User: The target is CD-NTase associated protein 4-like DNA endonuclease domain-containing protein, from Alphaproteobacteria.

Target sequence: MASKALIAKKPREQAGSVASRAFDFQMHASMARILEAYQNGEGFVAYFDFFDDLIFLTGDGDDAAICFYQMKSRAGSAWTPKRLASRPAKGDLPKSIVGKTYHNLHEFGALVRKAAIISNQHLQAKYPDGSKTGPDDGEILLSALFAEDHGVLVAAIQADFPGSIDPRHAELLVYERIALDMQSFRQTLLGIVTEFATAIGPEYAVSAQPLYQALLSEISRCTGTVASSARNLPELKKQKGLAASDVAALVEQMKRRGRTPTEWWPTVEAELIADGWKTIPLRRLSLACLEYWRARERGAGIALDLHQALAELFAAHPDLVDDTIVGTMAAYKLAGSILDPVGEPYTGQAALLVEIMESLG

Starting minibinder: RRRRRRRSRRRRSRRAVARLIPKVAEILDSRGIDGDDIIERIAAKFESSDGEDAFEAVHDVIALILFILYNARQSS

Advisor: All structures and binding effects here are computed predictions, not measurements.

User: The first step changes binder isoleucine 62 to lysine and phenylalanine 67 to leucine, both in helix 3. Ile62 touches target Leu57, Ala64 and Ile66; Phe67 touches target Ala230 through Asn232 and Leu236. What happens to the interaction?

Advisor: It is predicted to hold, and the start remains the running best. Both positions lose packing, but Lys62 hydrogen-bonds to the backbone of target Thr58 and Ala65, which may compensate.

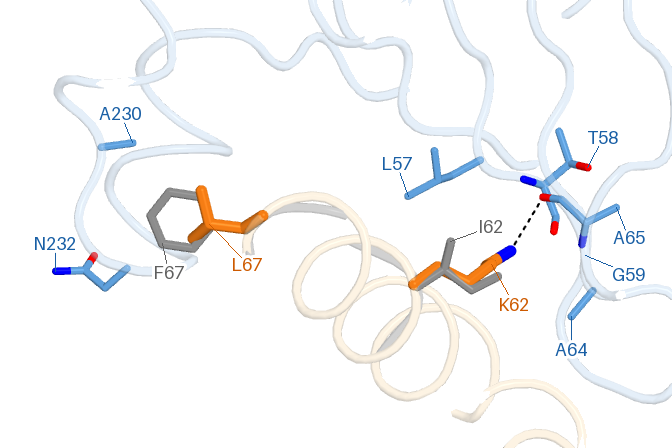
Isoleucine 62 to lysine and phenylalanine 67 to leucine, with old side chains gray, new ones orange and target residues, including Leu57 and Asn232, blue. Here and below, any dashes link polar atoms that lie close in one sampled model; some don't hold up in repeat predictions, and the text doesn't count them.

User: Next come leucine 66 to tyrosine and arginine 73 to histidine. Leu66 sits among target Phe50, Phe51, Ile66 and Phe108; Arg73 meets target Phe51 and Glu107. Which binds more tightly, variant or running best?

Advisor: The running best, by a wide predicted margin. The variant cannot be placed reliably. Tyrosine may overfill that hydrophobic pocket, though histidine could also contribute.

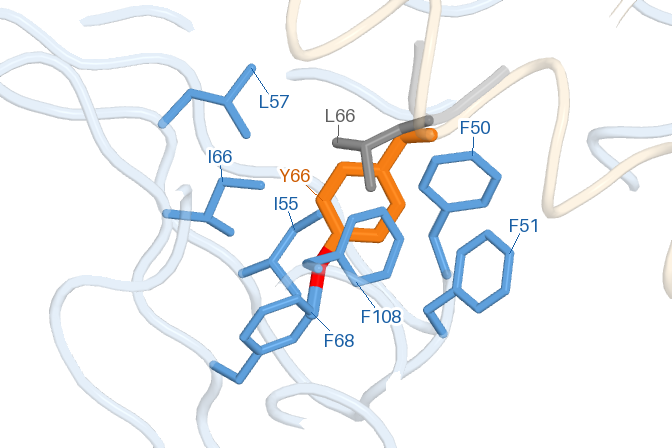
Leucine 66 to tyrosine, with target Phe50, Phe51 and Phe108.

User: Take arginine 19 to histidine, histidine 59 to leucine and isoleucine 62 to phenylalanine. Arg19, in helix 1, salt-bridges target Asp62, His59 bonds to target Thr58 and Gly59, and Ile62 touches target Leu57. Is binding up, down or flat?

Advisor: Far down, in the prediction. The salt bridge and His59's backbone hydrogen bonds disappear, which may outweigh Phe62's added reach to target Ala65 and Leu111.

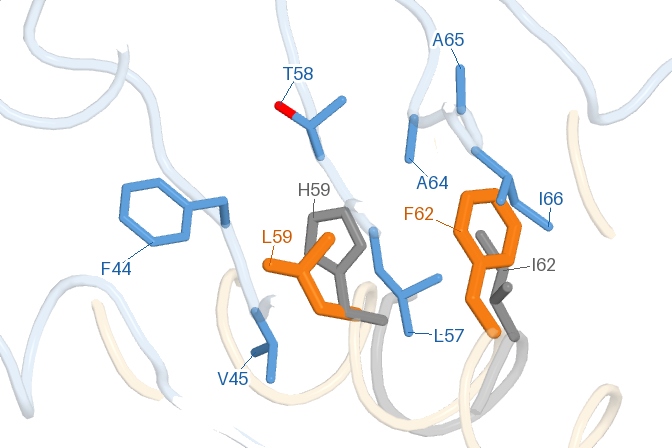
Histidine 59 to leucine and isoleucine 62 to phenylalanine, with target Leu57 and Thr58.

User: What do leucine 20 to asparagine and arginine 31 to isoleucine do? In helix 1, Leu20 grazes target Leu111 and Arg31 salt-bridges target Glu107.

Advisor: They loosen the modelled interaction. Asn20 only brushes target Gly61 and Asp62, and Ile31 finds no stable partner. Neighboring binder residues lose packing too, suggesting helix 1 sits less snugly.

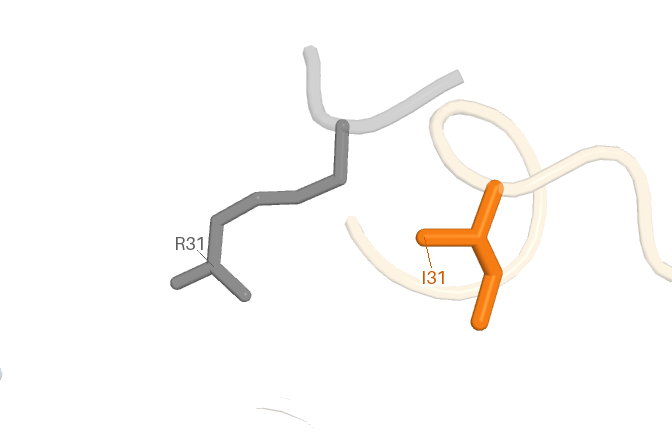
Arginine 31 to isoleucine, the old binder overlaid on the new pose, with no target residue near enough to draw.

User: Compare leucine 20 to lysine plus isoleucine 27 to methionine with the running best. Leu20 skims target Leu111; Ile27 rests on that residue and target Phe108.

Advisor: The running best is expected to bind more tightly. Lys20 gains a backbone hydrogen bond to target Ala64, but Met27 and binder Lys23 lose target Leu111, possibly the greater cost.

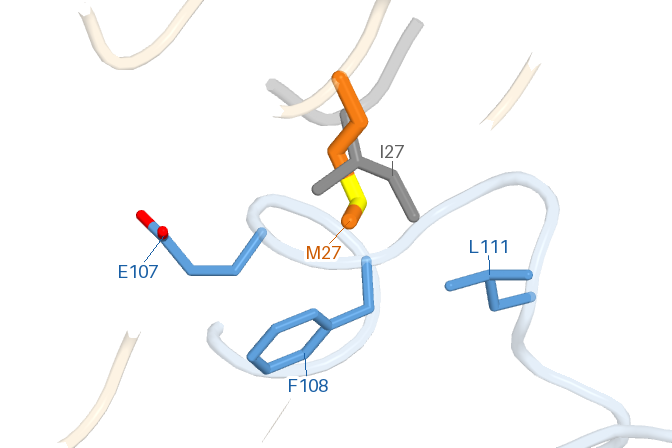
Isoleucine 27 to methionine, with target Phe108 and Leu111.

User: Up, down or flat after phenylalanine 55 to tyrosine and leucine 66 to histidine? Phe55 lies against target Gly43, Phe44 and Asp60; Leu66 fills the hydrophobic pocket.

Advisor: Sharply down, as computed, with no dependable pose. Burying polar histidine among phenylalanines is a plausible cause, but is not isolated.

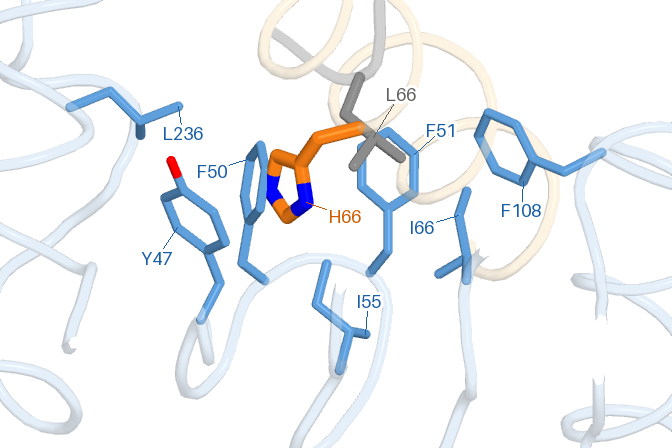
Leucine 66 to histidine, overlaid on the earlier pose, with target Phe50, Phe51 and Phe108.

User: What do lysine 23 to arginine and isoleucine 27 to valine do? Lys23 touches target Ala110 and Leu111; Ile27 touches target Phe108 and Leu111.

Advisor: They tighten the predicted interaction and join the running best. Arg23 hydrogen-bonds to the backbone of target Asp62, Ala64 and Ala110, while Val27 keeps isoleucine's partners and adds target Ala110. Binder Glu26 gains a salt bridge to target Arg168. Arginine's branched tip probably helps by spanning separate backbone sites.

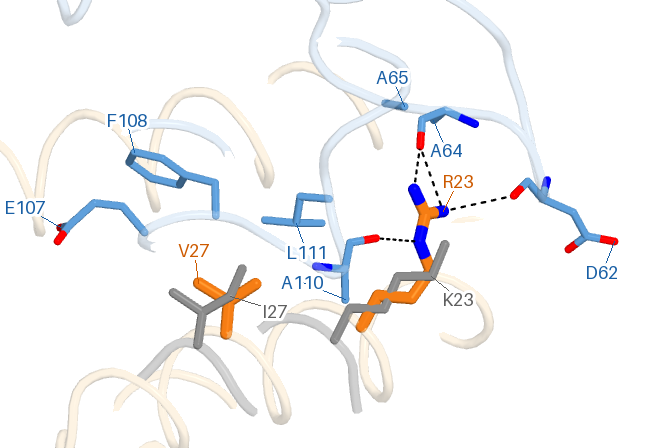
Lysine 23 to arginine and isoleucine 27 to valine, with target Asp62, Ala64 and Ala110.

User: Consider arginine 23 to phenylalanine, glutamate 26 to aspartate and phenylalanine 55 to aspartate. Arg23 and Glu26 make those polar links, and Phe55 covers target Gly43, Phe44 and Asp60. Which design binds more tightly?

Advisor: The running best, by far, in the model. Phe23 touches only target Leu111, Asp26 has no lasting contact, and Asp55 approaches the like-charged target Asp60. Binder Val27 also loses its packing, so a dislodged helix 1 may explain much of this.

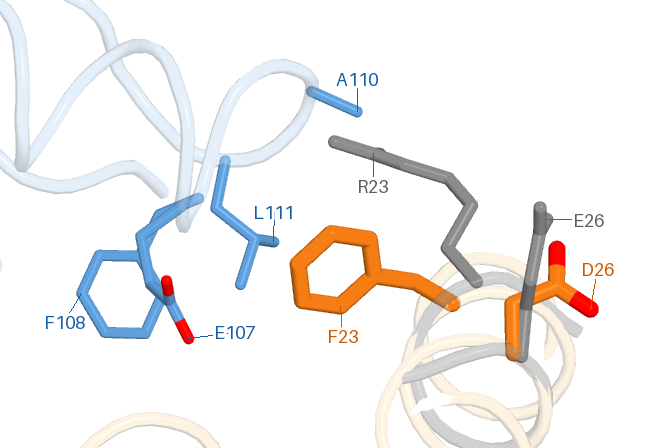
Arginine 23 to phenylalanine and glutamate 26 to aspartate, the old binder overlaid on the new pose, with target Ala110 and Leu111.

User: Which way does binding go with alanine 16 to isoleucine and valine 58 to leucine? Ala16 grazes target Gly61; Val58 touches target Ala64.

Advisor: Down, by prediction. Both larger residues reach target Gly61, while binder Phe55 loses target Phe44. The contacts do not clearly explain the decline.

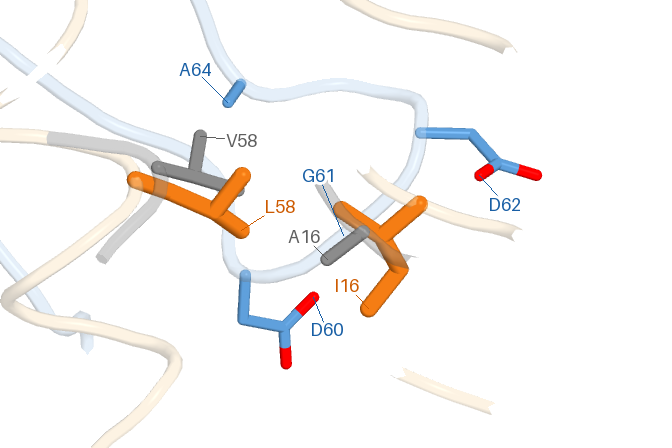
Alanine 16 to isoleucine and valine 58 to leucine, with target Gly61 and Ala64.

User: What about arginine 23 to asparagine and tyrosine 70 to leucine? Arg23 bonds to the target backbone; Tyr70 lies against target Phe50, Phe51, Ala227 and Ser228.

Advisor: They greatly loosen the computed interaction, leaving the pose uncertain. Either shorter side chain might fall short of its former partners.

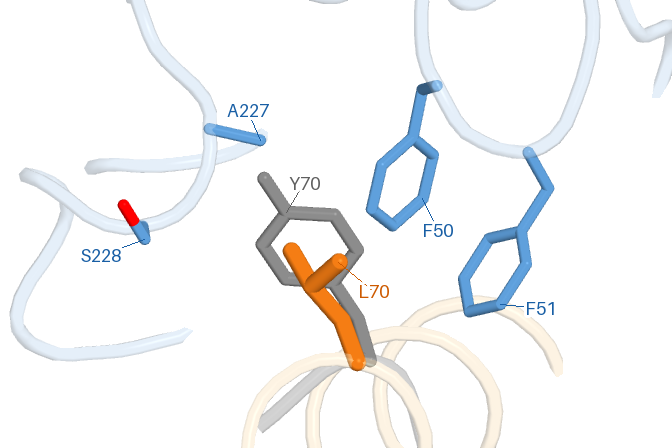
Tyrosine 70 to leucine, with target Phe50, Phe51, Ala227 and Ser228.

User: How does arginine 19 to histidine with leucine 66 to arginine compare? Arg19 pairs with target Asp62; Leu66 occupies its pocket, now also touching target Ile55.

Advisor: The running best is predicted to bind far more tightly. No convincing pose emerges, as with tyrosine and histidine at 66, suggesting the pocket rejects polar groups, although each came with another mutation.

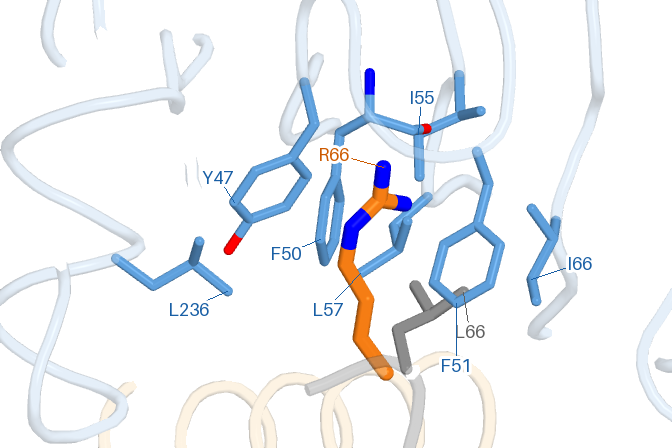
Leucine 66 to arginine, overlaid on the earlier pose, with target Phe50, Phe51 and Ile66.

User: Up, down or flat after arginine 31 to asparagine and phenylalanine 67 to leucine? Arg31 salt-bridges target Glu107; Phe67 touches target Ala230 through Asn232 and Leu236.

Advisor: Up, as modelled, and both are carried forward. Asn31 hydrogen-bonds to the backbone of target Glu107, and Leu67 retains target Asn232 and Leu236. That bond, which an isoleucine side chain cannot offer, may replace the salt bridge well, but neither mutation is isolated.

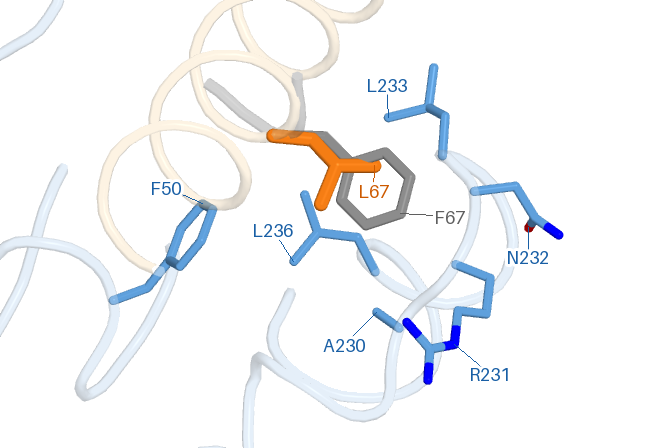
Phenylalanine 67 to leucine, with target Asn232 and Leu236.

User: What do alanine 54 to leucine, phenylalanine 55 to glutamate and asparagine 71 to glutamine do? Only Phe55 has steady partners, target Gly43 and Phe44.

Advisor: They tighten the predicted interaction, giving a new running best. Leu54 reaches target Gly61, Glu55 touches target Gly43 and Asp60, and Gln71 skims target Ala230 and Arg231. Binder Glu56 gains a salt bridge to target Lys237. Glutamate's length may let its charge avoid target Asp60 better than aspartate's, or the other gains may compensate.

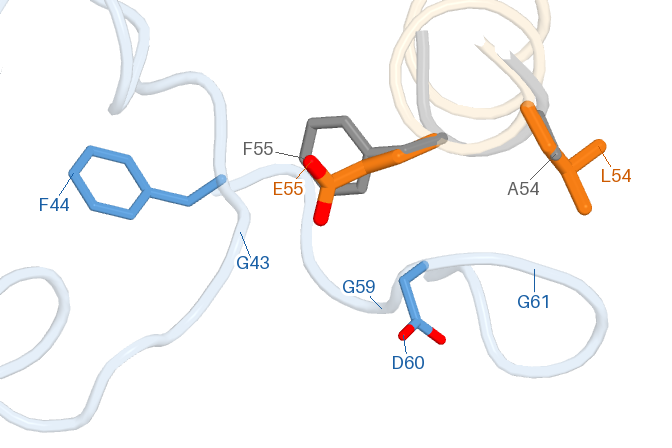
Alanine 54 to leucine and phenylalanine 55 to glutamate, with target Gly43, Asp60 and Gly61.

User: Compare arginine 12 to tyrosine plus isoleucine 62 to glutamine. Arg12 brushes target Asp60; Ile62 nestles among target Leu57, Ala64, Ala65 and Ile66.

Advisor: The running best has much tighter predicted binding. Tyr12 meets target Asp60 and Gly61, but binder Glu55 and Glu56 lose contacts. Gln62 bonds to target Ala65's backbone while abandoning target Ala64 and Ile66, probably a poor trade.

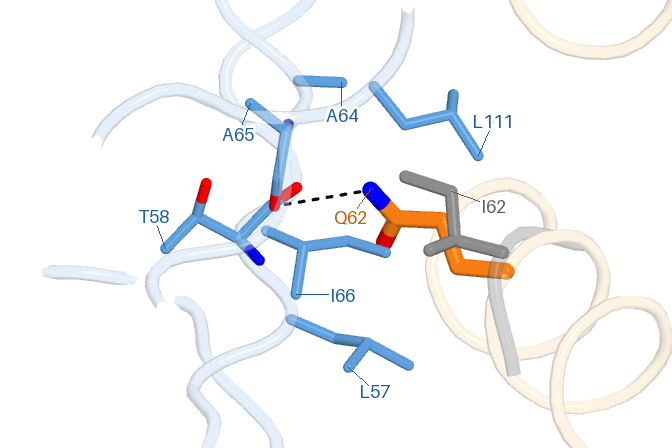
Isoleucine 62 to glutamine, with target Leu57, Ala65 and Ile66.

User: Up, down or flat for isoleucine 62 to glutamine with arginine 73 to lysine? Ile62 sits as before; Arg73 touches target Phe51, His103 and Glu107.

Advisor: Far down, as computed. Gln62 makes the same trade, and Lys73 keeps target Phe51 and His103 but loses the salt bridge to target Glu107. Both losses may matter.

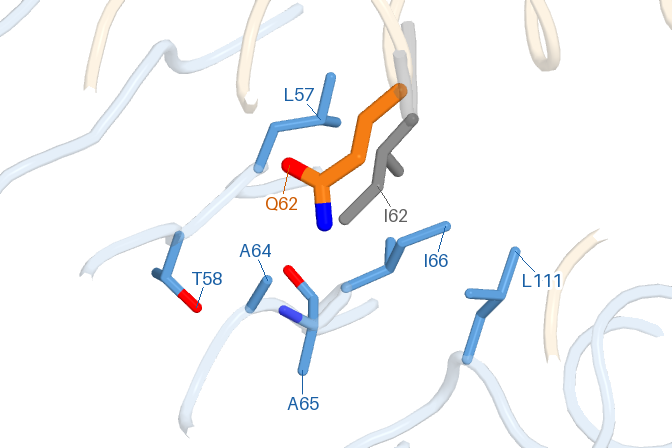
Isoleucine 62 to glutamine, with target Leu57, Ala64 and Ala65.

User: What does valine 24 to isoleucine with isoleucine 62 to glutamine do? Val24 grazes target Leu111; Ile62 has the same partners.

Advisor: It greatly loosens the modelled interaction. Ile24 still only grazes target Leu111, and Gln62 repeats its trade, making glutamine the likely common cause. Lysine at 62 may have fared better through its additional bond to target Thr58 or its companion mutation.

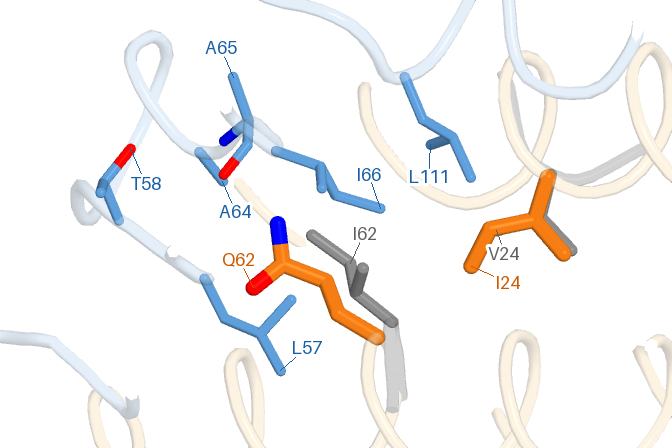
Valine 24 to isoleucine and isoleucine 62 to glutamine, with target Leu57, Ala65 and Leu111.

User: Which design is best overall?

Advisor: The one from step thirteen, predicted to bind far better than the start. It carries Arg23, Val27, Asn31, Leu54, Glu55, Leu67 and Gln71.

Final sequence: RRRRRRRSRRRRSRRAVARLIPRVAEVLDSNGIDGDDIIERIAAKFESSDGEDLEEAVHDVIALILLILYQARQSS

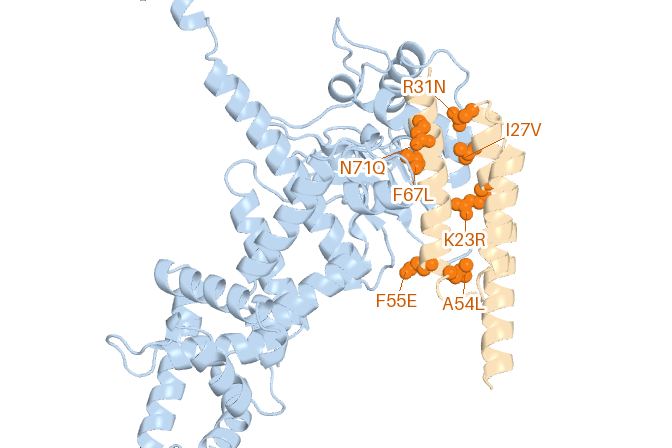
The final complex, target pale blue and binder pale orange, with side chains that differ from the start as orange spheres.

User: What does this target want from a binder?

Advisor: The predictions favor a hydrophobic face on helix 3: Ile62 against target Leu57 and Ile66, Leu66 among target Phe50, Phe51 and Phe108, and aromatic Tyr70 alongside. Leucine suffices at binder position 67.

Around that face, they favor side chains that hydrogen-bond to the target backbone, namely Arg23, Asn31 and His59. Binder Arg19, Glu26, Glu56 and Arg73 supply opposite charges for target Asp62, Arg168, Lys237 and Glu107, respectively.

They disfavor variants with polar or charged groups at binder position 66, glutamine at 62, or those backbone bonds stripped away. Since mutations always came in groups, the repeated results at 62 and 66 are the firmest warnings.